A binder for this site on UPF0213 protein HQ_3675A, from Haloquadratum walsbyi, has to cover hydrophobic side chains across a sheet, a helix and a C-terminal tail while satisfying the polar backbone groups among them. All structures and shifts in binding here come from computation, not experiment.

Target: MNDYHYVYIVECSDESLYTGYTTDVERRVREHNAGEGAKYTRGRTPVQLVHFECFDTRSAALSREHEIKSYTREKKQQLAEEGTDINQP

Starting 84-residue minibinder: GIRIRMNEHPFSRGKKWMAIINILDEKGNEYFVIIKGASKRTLRKVERRAKRLLRQGKSAEEIAEALEALVEKLLAEEAAEEAQ

Here is the predicted structure of the unmutated complex.
């Protein structure tokens, strides 16, 4: 009943950006960092979550994932800039 | 140093928000504070608390625990207000 669908972007250790789909963002980020994630991110760990979006249906999330995967790095970076880095002053 | 990042996304026509706070310490330990369905005002309070805790030199674990407690408190307050 409270199953949400997420599209997310992680920044890899080489600063590349990877887009994926999941129903549990924390679990998925931990999978990537354990070397059990996508082929692309293996060898590029650790990854850090830099963006996510939430949807009521899998179909909407997958459609959005496809759209974001077609973006240039610069456009993906624009999405990531909507997040807030909380750093020591 | 400790790195903290907050990502958020509107839900319920912008009345509620989902948020994920990632806290990474210098040893590579990672903590998540997940907020499912909070007002934007609550997110700003949590963000301000995270900034304060970081300035105070708290550890990543202490920050995560304090933020989880704050989130629980604030969500309970919102739920009580909505029931009125």
């Amino acid at each position: 009943m409270n199953d949400y669908h997420y599209v997310y972007i992680v920044e890899c250790s080489d600063e590349s950006l990877y887009t994926g789909y999941t129903t549990d963002v924390e679990r998925r980020v931990r999978e990537h960092n354990a070397g059990e994630g996508a082929k692309y991110t293996r060898g590029r760990t650790p990854v850090q979550l830099v963006h996510f979006e939430c949807f009521d249906t899998r179909s909407a999330a997958l459609s959005r994932e496809h759209e974001i995967k077609s973006y240039t790095r610069e456009k993906k970076q624009q999405l990531a800039e909507e997040g807030t880095d909380i750093n020591q002053p | 140093g400790i790195r903290i990042r907050m990502n958020e996304h509107p839900f319920s026509r912008g009345k509620k928000w989902m948020a994920i706070i990632n806290i990474l310490d210098e040893k590579g330990n990672e903590y998540f504070v997940i907020i499912k369905g909070a007002s934007k005002r609550t997110l700003r309070k949590v963000e301000r608390r995270a900034k304060r805790l970081l300035r105070q030199g708290k550890s990543a674990e202490e920050i995560a625990e304090a933020l989880e407690a704050l989130v629980e408190k604030l969500l309970a307050e919102e739920a009580a207000e909505e029931a009125q």

Each design modifies the incumbent, the best sequence so far. Residues belong to the binder unless marked as the target's.

## Design 1: R5L, F32R

On strand 1, R5 forms a salt bridge with target D85 and hydrogen-bonds to the target backbone at V50 and A80. On strand 3, F32 lies against target E26, V29 and R30. Changing both ranks far worse. No reliable pose emerges, so lost polar anchoring and a charge placed near target V29 and R30 are only suspects.

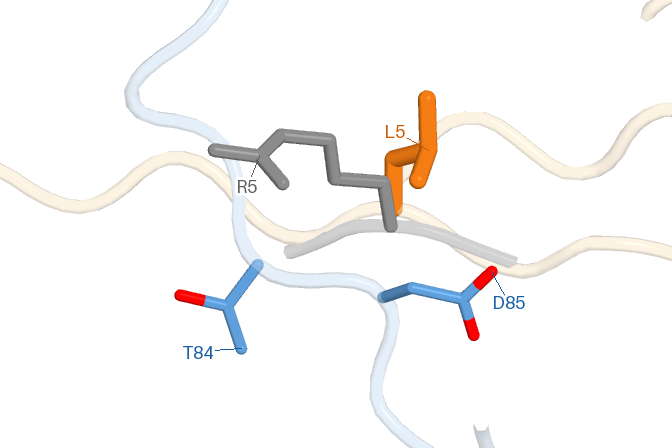
R5L near target T84 and D85, with the old binder overlaid on the new pose (old side chain gray, new orange, target blue). The close-ups each come from a single predicted structure, whose polar contacts are dashed; only those that persist from model to model count as bonds in the text.

## Design 2: A19Y, F32K

A19, on strand 2, only grazes target F52, while F32 covers the target helix. Predicted binding is greatly reduced, and the pose is again uncertain. Both designs so far swap F32 for a cation, suggesting that the ring matters, though neither isolates it.

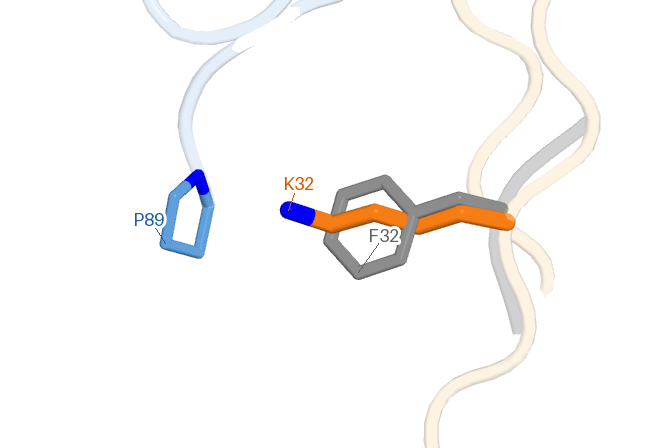
F32K and target P89, with the old binder overlaid on the new pose.

## Design 3: I4M, E26K

I4, on strand 1, meets target I86 through both backbone and side chain; loop residue E26 has no lasting contact. The calculation strongly disfavors the pair. M4 still touches target I86, but its backbone pairs with target T84, displacing M6. K26 stays unengaged, so the slipped pairing is the likelier cause.

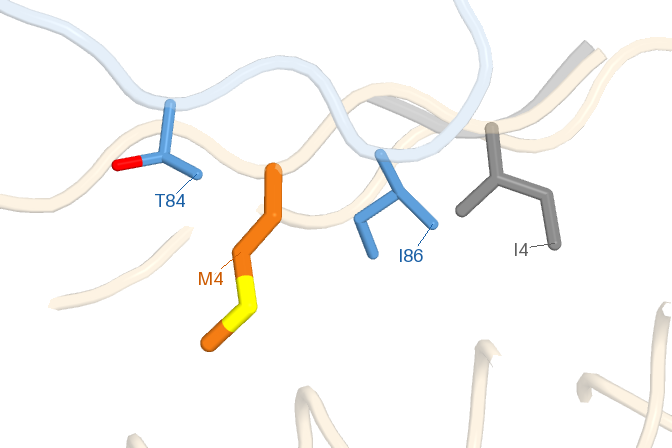
I4M with target T84 and I86, the old binder overlaid on the new pose.

## Design 4: R5M

This time the arginine linking the target's sheet and tail changes alone. The modelled interaction gets weaker. M5 rests on target G83, T84 and D85, but packing apparently cannot replace the salt bridge and hydrogen bonds.

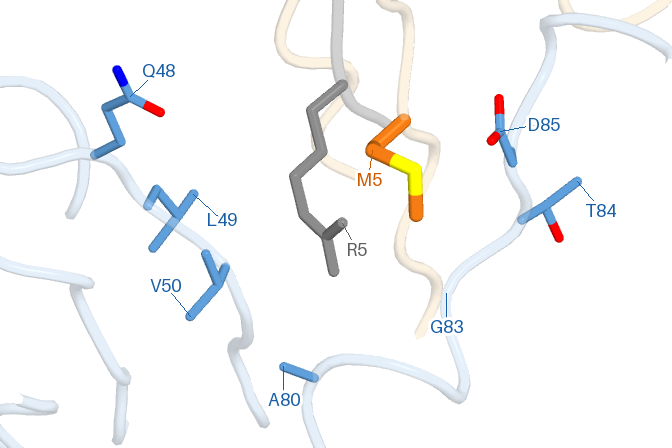
R5M among target V50, A80, G83, T84 and D85.

## Design 5: N22Q

N22, on strand 2, scarcely reaches target L49. Glutamine ranks better, giving a new incumbent. Its extra methylene seems to bring the amide within reach of the target backbone at V47 and L49, where it hydrogen-bonds while leaning on target Q48.

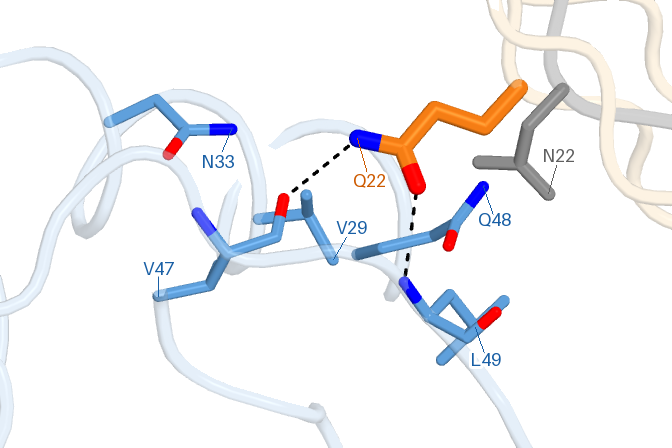
N22Q beside target V47, Q48 and L49.

## Design 6: W17Y, M18I, Q22N

Along strand 2, W17 has no stable partner, M18 contacts target Y4, Y6 and F52, and Q22 bonds to target V47 and L49. The combination is computed to be unfavorable. I18 keeps its neighbors and adds target C54, but N22 loses target V47 and R5 loses target V50, which may contribute.

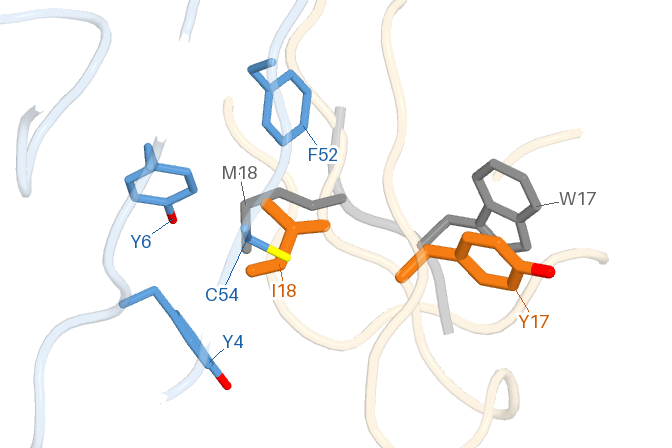
M18I and W17Y with target Y4, Y6, F52 and C54.

## Design 7: M18I, Q22N, E30N

The same changes at 18 and 22 now accompany one at E30, which hydrogen-bonds from strand 3 to target R30 and N33. Predicted binding is reduced. N30 preserves both bonds, whereas I18 leaves target Y6, N22 leaves target V47, and R5 loses its salt bridge. The cost could be shared.

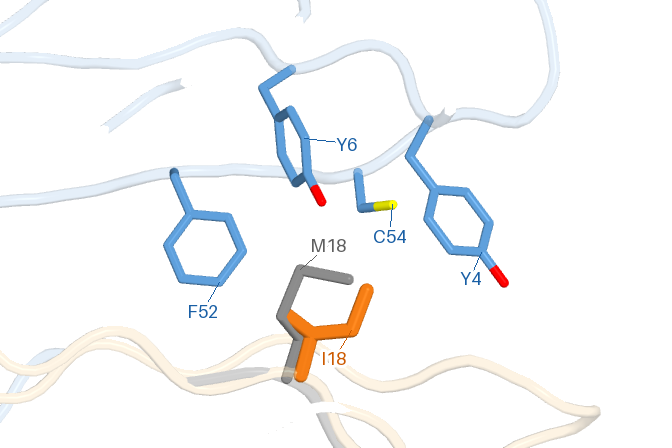
M18I against target Y4, Y6, F52 and C54.

## Design 8: F11L, L24M, K51R

Loop residue F11 brushes target Y4, L24 on strand 2 brushes target V47, and helical K51 rests on target I86. The calculation favors this set, and all three carry forward. L11 packs against target Y4 and C54, M24 reaches target P46, and R51 hydrogen-bonds to the target backbone at I86 and Q88. Either snugger packing or arginine's extra donors could explain the gain.

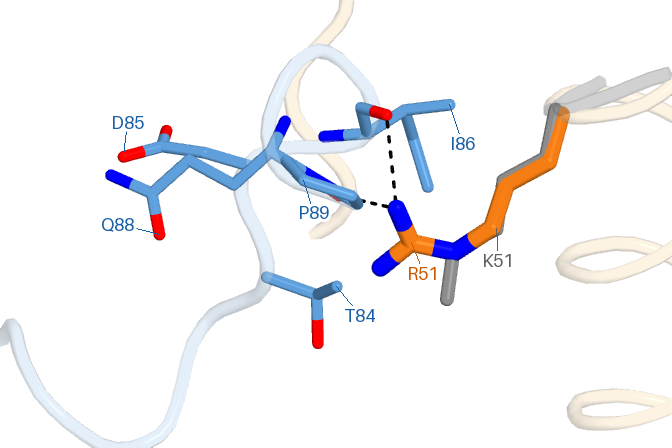
K51R along the target tail, including I86 and Q88.

## Design 9: I4L, M18I

I4 holds target I86, and M18 covers target Y6, F52 and C54. The result ranks far worse. I18 loses target Y6, and L4 pairs with target T84 while I2 takes over target I86. The slip resembles that with M4, hinting that isoleucine's strand-favoring shape helps keep the register.

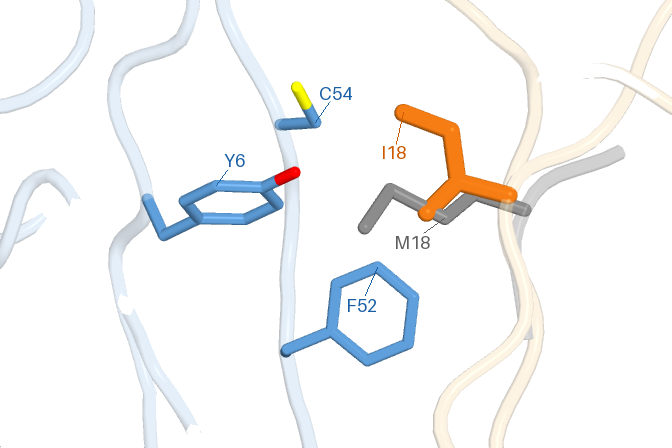
M18I with target Y6, F52 and C54.

## Design 10: S12P, R13E

In the loop after strand 1, S12 hardly meets target D56 and R13 has no regular partner. Predicted binding is slightly improved, and this becomes the incumbent. P12 nestles against target Y4, C54, F55 and D56, and E13 hydrogen-bonds to target Y4. Proline may also steady the loop.

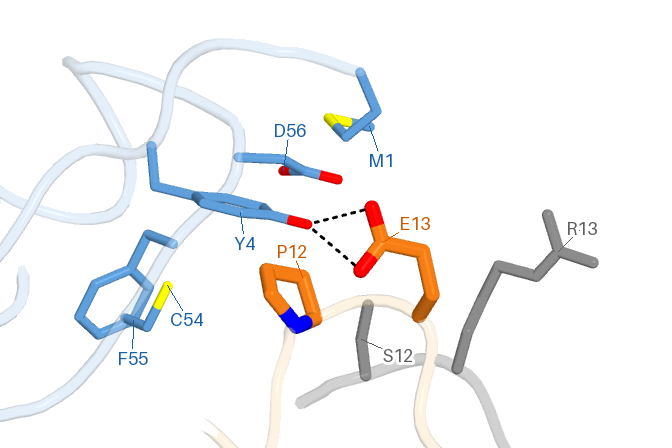
S12P and R13E near target Y4, C54, F55 and D56.

## Design 11: H9L, I20M, R55S

H9, on strand 1, bonds to the backbone of target C54; I20, on strand 2, sits among target V25, L49 and F52; helical R55 touches target Q88. The modelled interaction gets much weaker. M20 retains its partners, but L9 cannot make histidine's hydrogen bond and S55 disengages, both plausible costs.

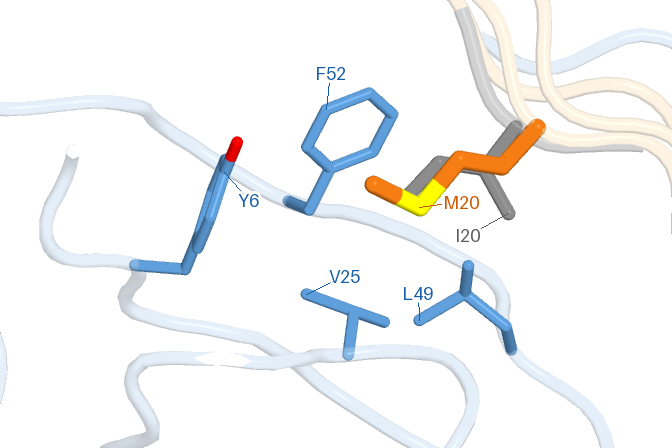
I20M among target Y6, V25, L49 and F52.

## Design 12: Q22Y, K36V

Q22 bonds to target V47 and L49, while K36 on strand 3 skims target Y6. The ranking is about the same, so the incumbent stays. Y22 keeps the bond to target V47 and packs against target V29, Q48 and L49, perhaps offsetting the lost bond. V36 remains peripheral.

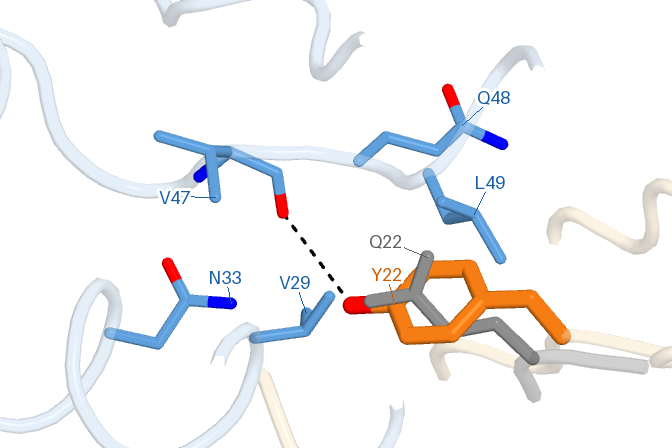
Q22Y beside target V29, V47, Q48 and L49.

## Design 13: E13R

E13 hydrogen-bonds to target Y4. Restoring arginine leaves predicted binding essentially unchanged, and E13 is kept. R13 instead forms a salt bridge with target D56. This suggests that P12 supplies most of the small gain in design 10.

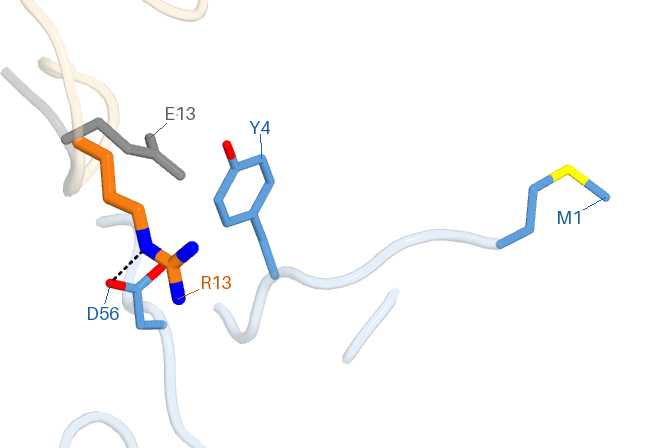
E13R with target M1, Y4 and D56.

## Design 14: Q22N

The amide bonded to target V47 and L49 is now shortened on its own. The calculation shows no clear preference, and Q22 stays. N22 makes only glancing contact, and R5 gives up its salt bridge to target D85 while R3 gains one. The contacts do not explain the tie, but glutamine's earlier advantage appears to depend on context.

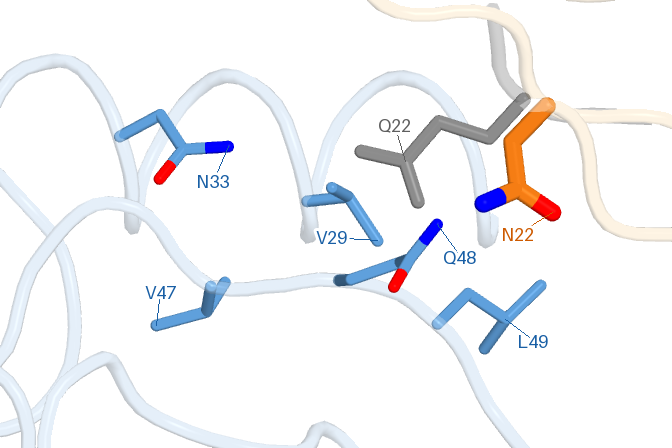
Q22N near target V47, Q48 and L49.

## Design 15: E13P, Q22N

These changes replace the side chains bonded to target Y4, V47 and L49. The design ranks about level and is not adopted. P13 makes no persistent contact and N22 bonds only to target L49, so the bonds to target Y4 and V47 look dispensable here.

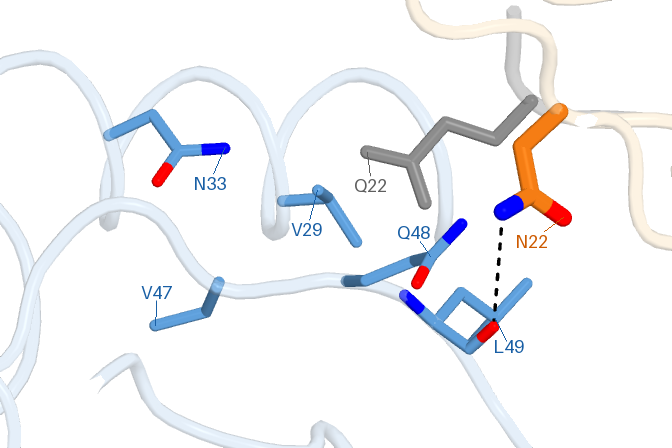
Q22N with target V29, N33 and V47 through L49.

## Design 16: I4F, I20A

I4 grips target I86, and I20 spans target V25, L49 and F52. Together the changes are computed to be unfavorable. F4 preserves the backbone pairing, although E47 and A50 lose target I86. A20 reaches only target F52, probably leaving the hydrophobic patch underfilled.

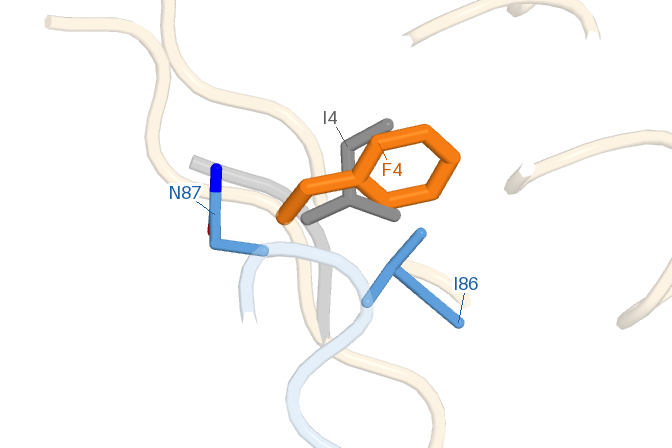
I4F beside target I86 and N87.

## Design 17: H9F, L11P, Q22N

H9 bonds to target C54, L11 touches target Y4, and Q22 bonds to target V47 and L49. Predicted binding is sharply reduced. F9 packs without a hydrogen bond, and both P11 and P12 are out of contact with target Y4. Since Q22N alone is neutral on this incumbent, the lost histidine bond or a distorted loop is more likely responsible.

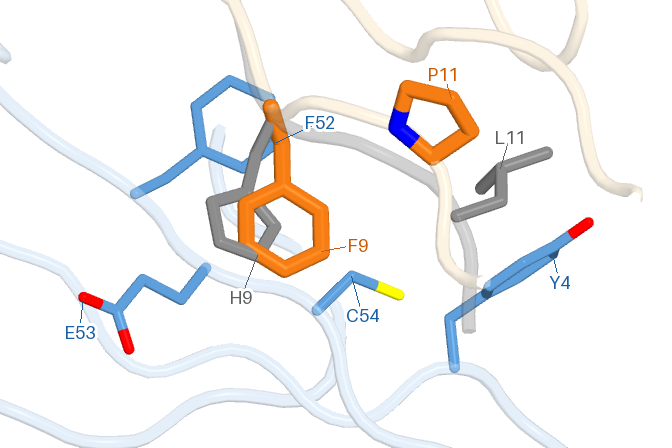
H9F and L11P with target Y4, F52, E53 and C54.

## What the predictions favor

Design 10 is the best overall and ranks far better than the start, carrying F11L, S12P, R13E, N22Q, L24M and K51R.

Final sequence: GIRIRMNEHPLPEGKKWMAIIQIMDEKGNEYFVIIKGASKRTLRKVERRARRLLRQGKSAEEIAEALEALVEKLLAEEAAEEAQ

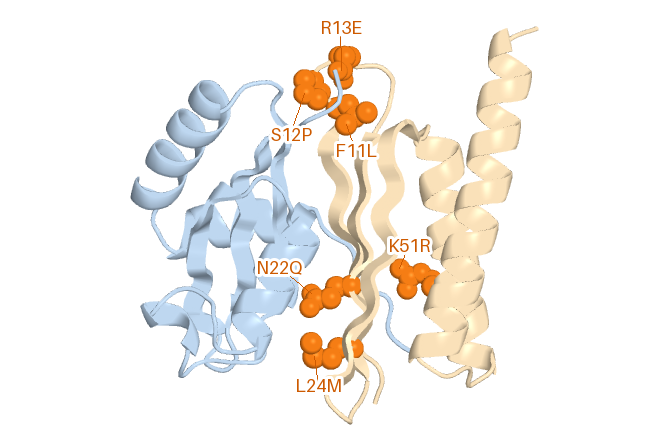
The final complex, with the target pale blue, the binder pale orange and the changed side chains as orange spheres.

The predictions favor a first strand rich in hydrogen bonds. I4 and M6 pair with the target tail at I86 and T84, while the polar side chains of R5, N7 and H9 engage the target backbone between L49 and C54. Beside them, M18 and I20 give hydrophobic cover around target F52, and aromatic F32 covers the target helix.

At the rim, the calculation favors L11, M24 and R51 as a group, with a small further gain probably from P12. Position 13 is permissive, and position 22 accepts glutamine, asparagine or tyrosine in the final background.

The clearest thing to avoid is a nonpolar replacement for R5. Designs that put a cation at 32, make 9 nonpolar, shrink 20 or shift the pairing at 4 are also disfavored, as are all those carrying M18I, though that evidence comes only from combined changes.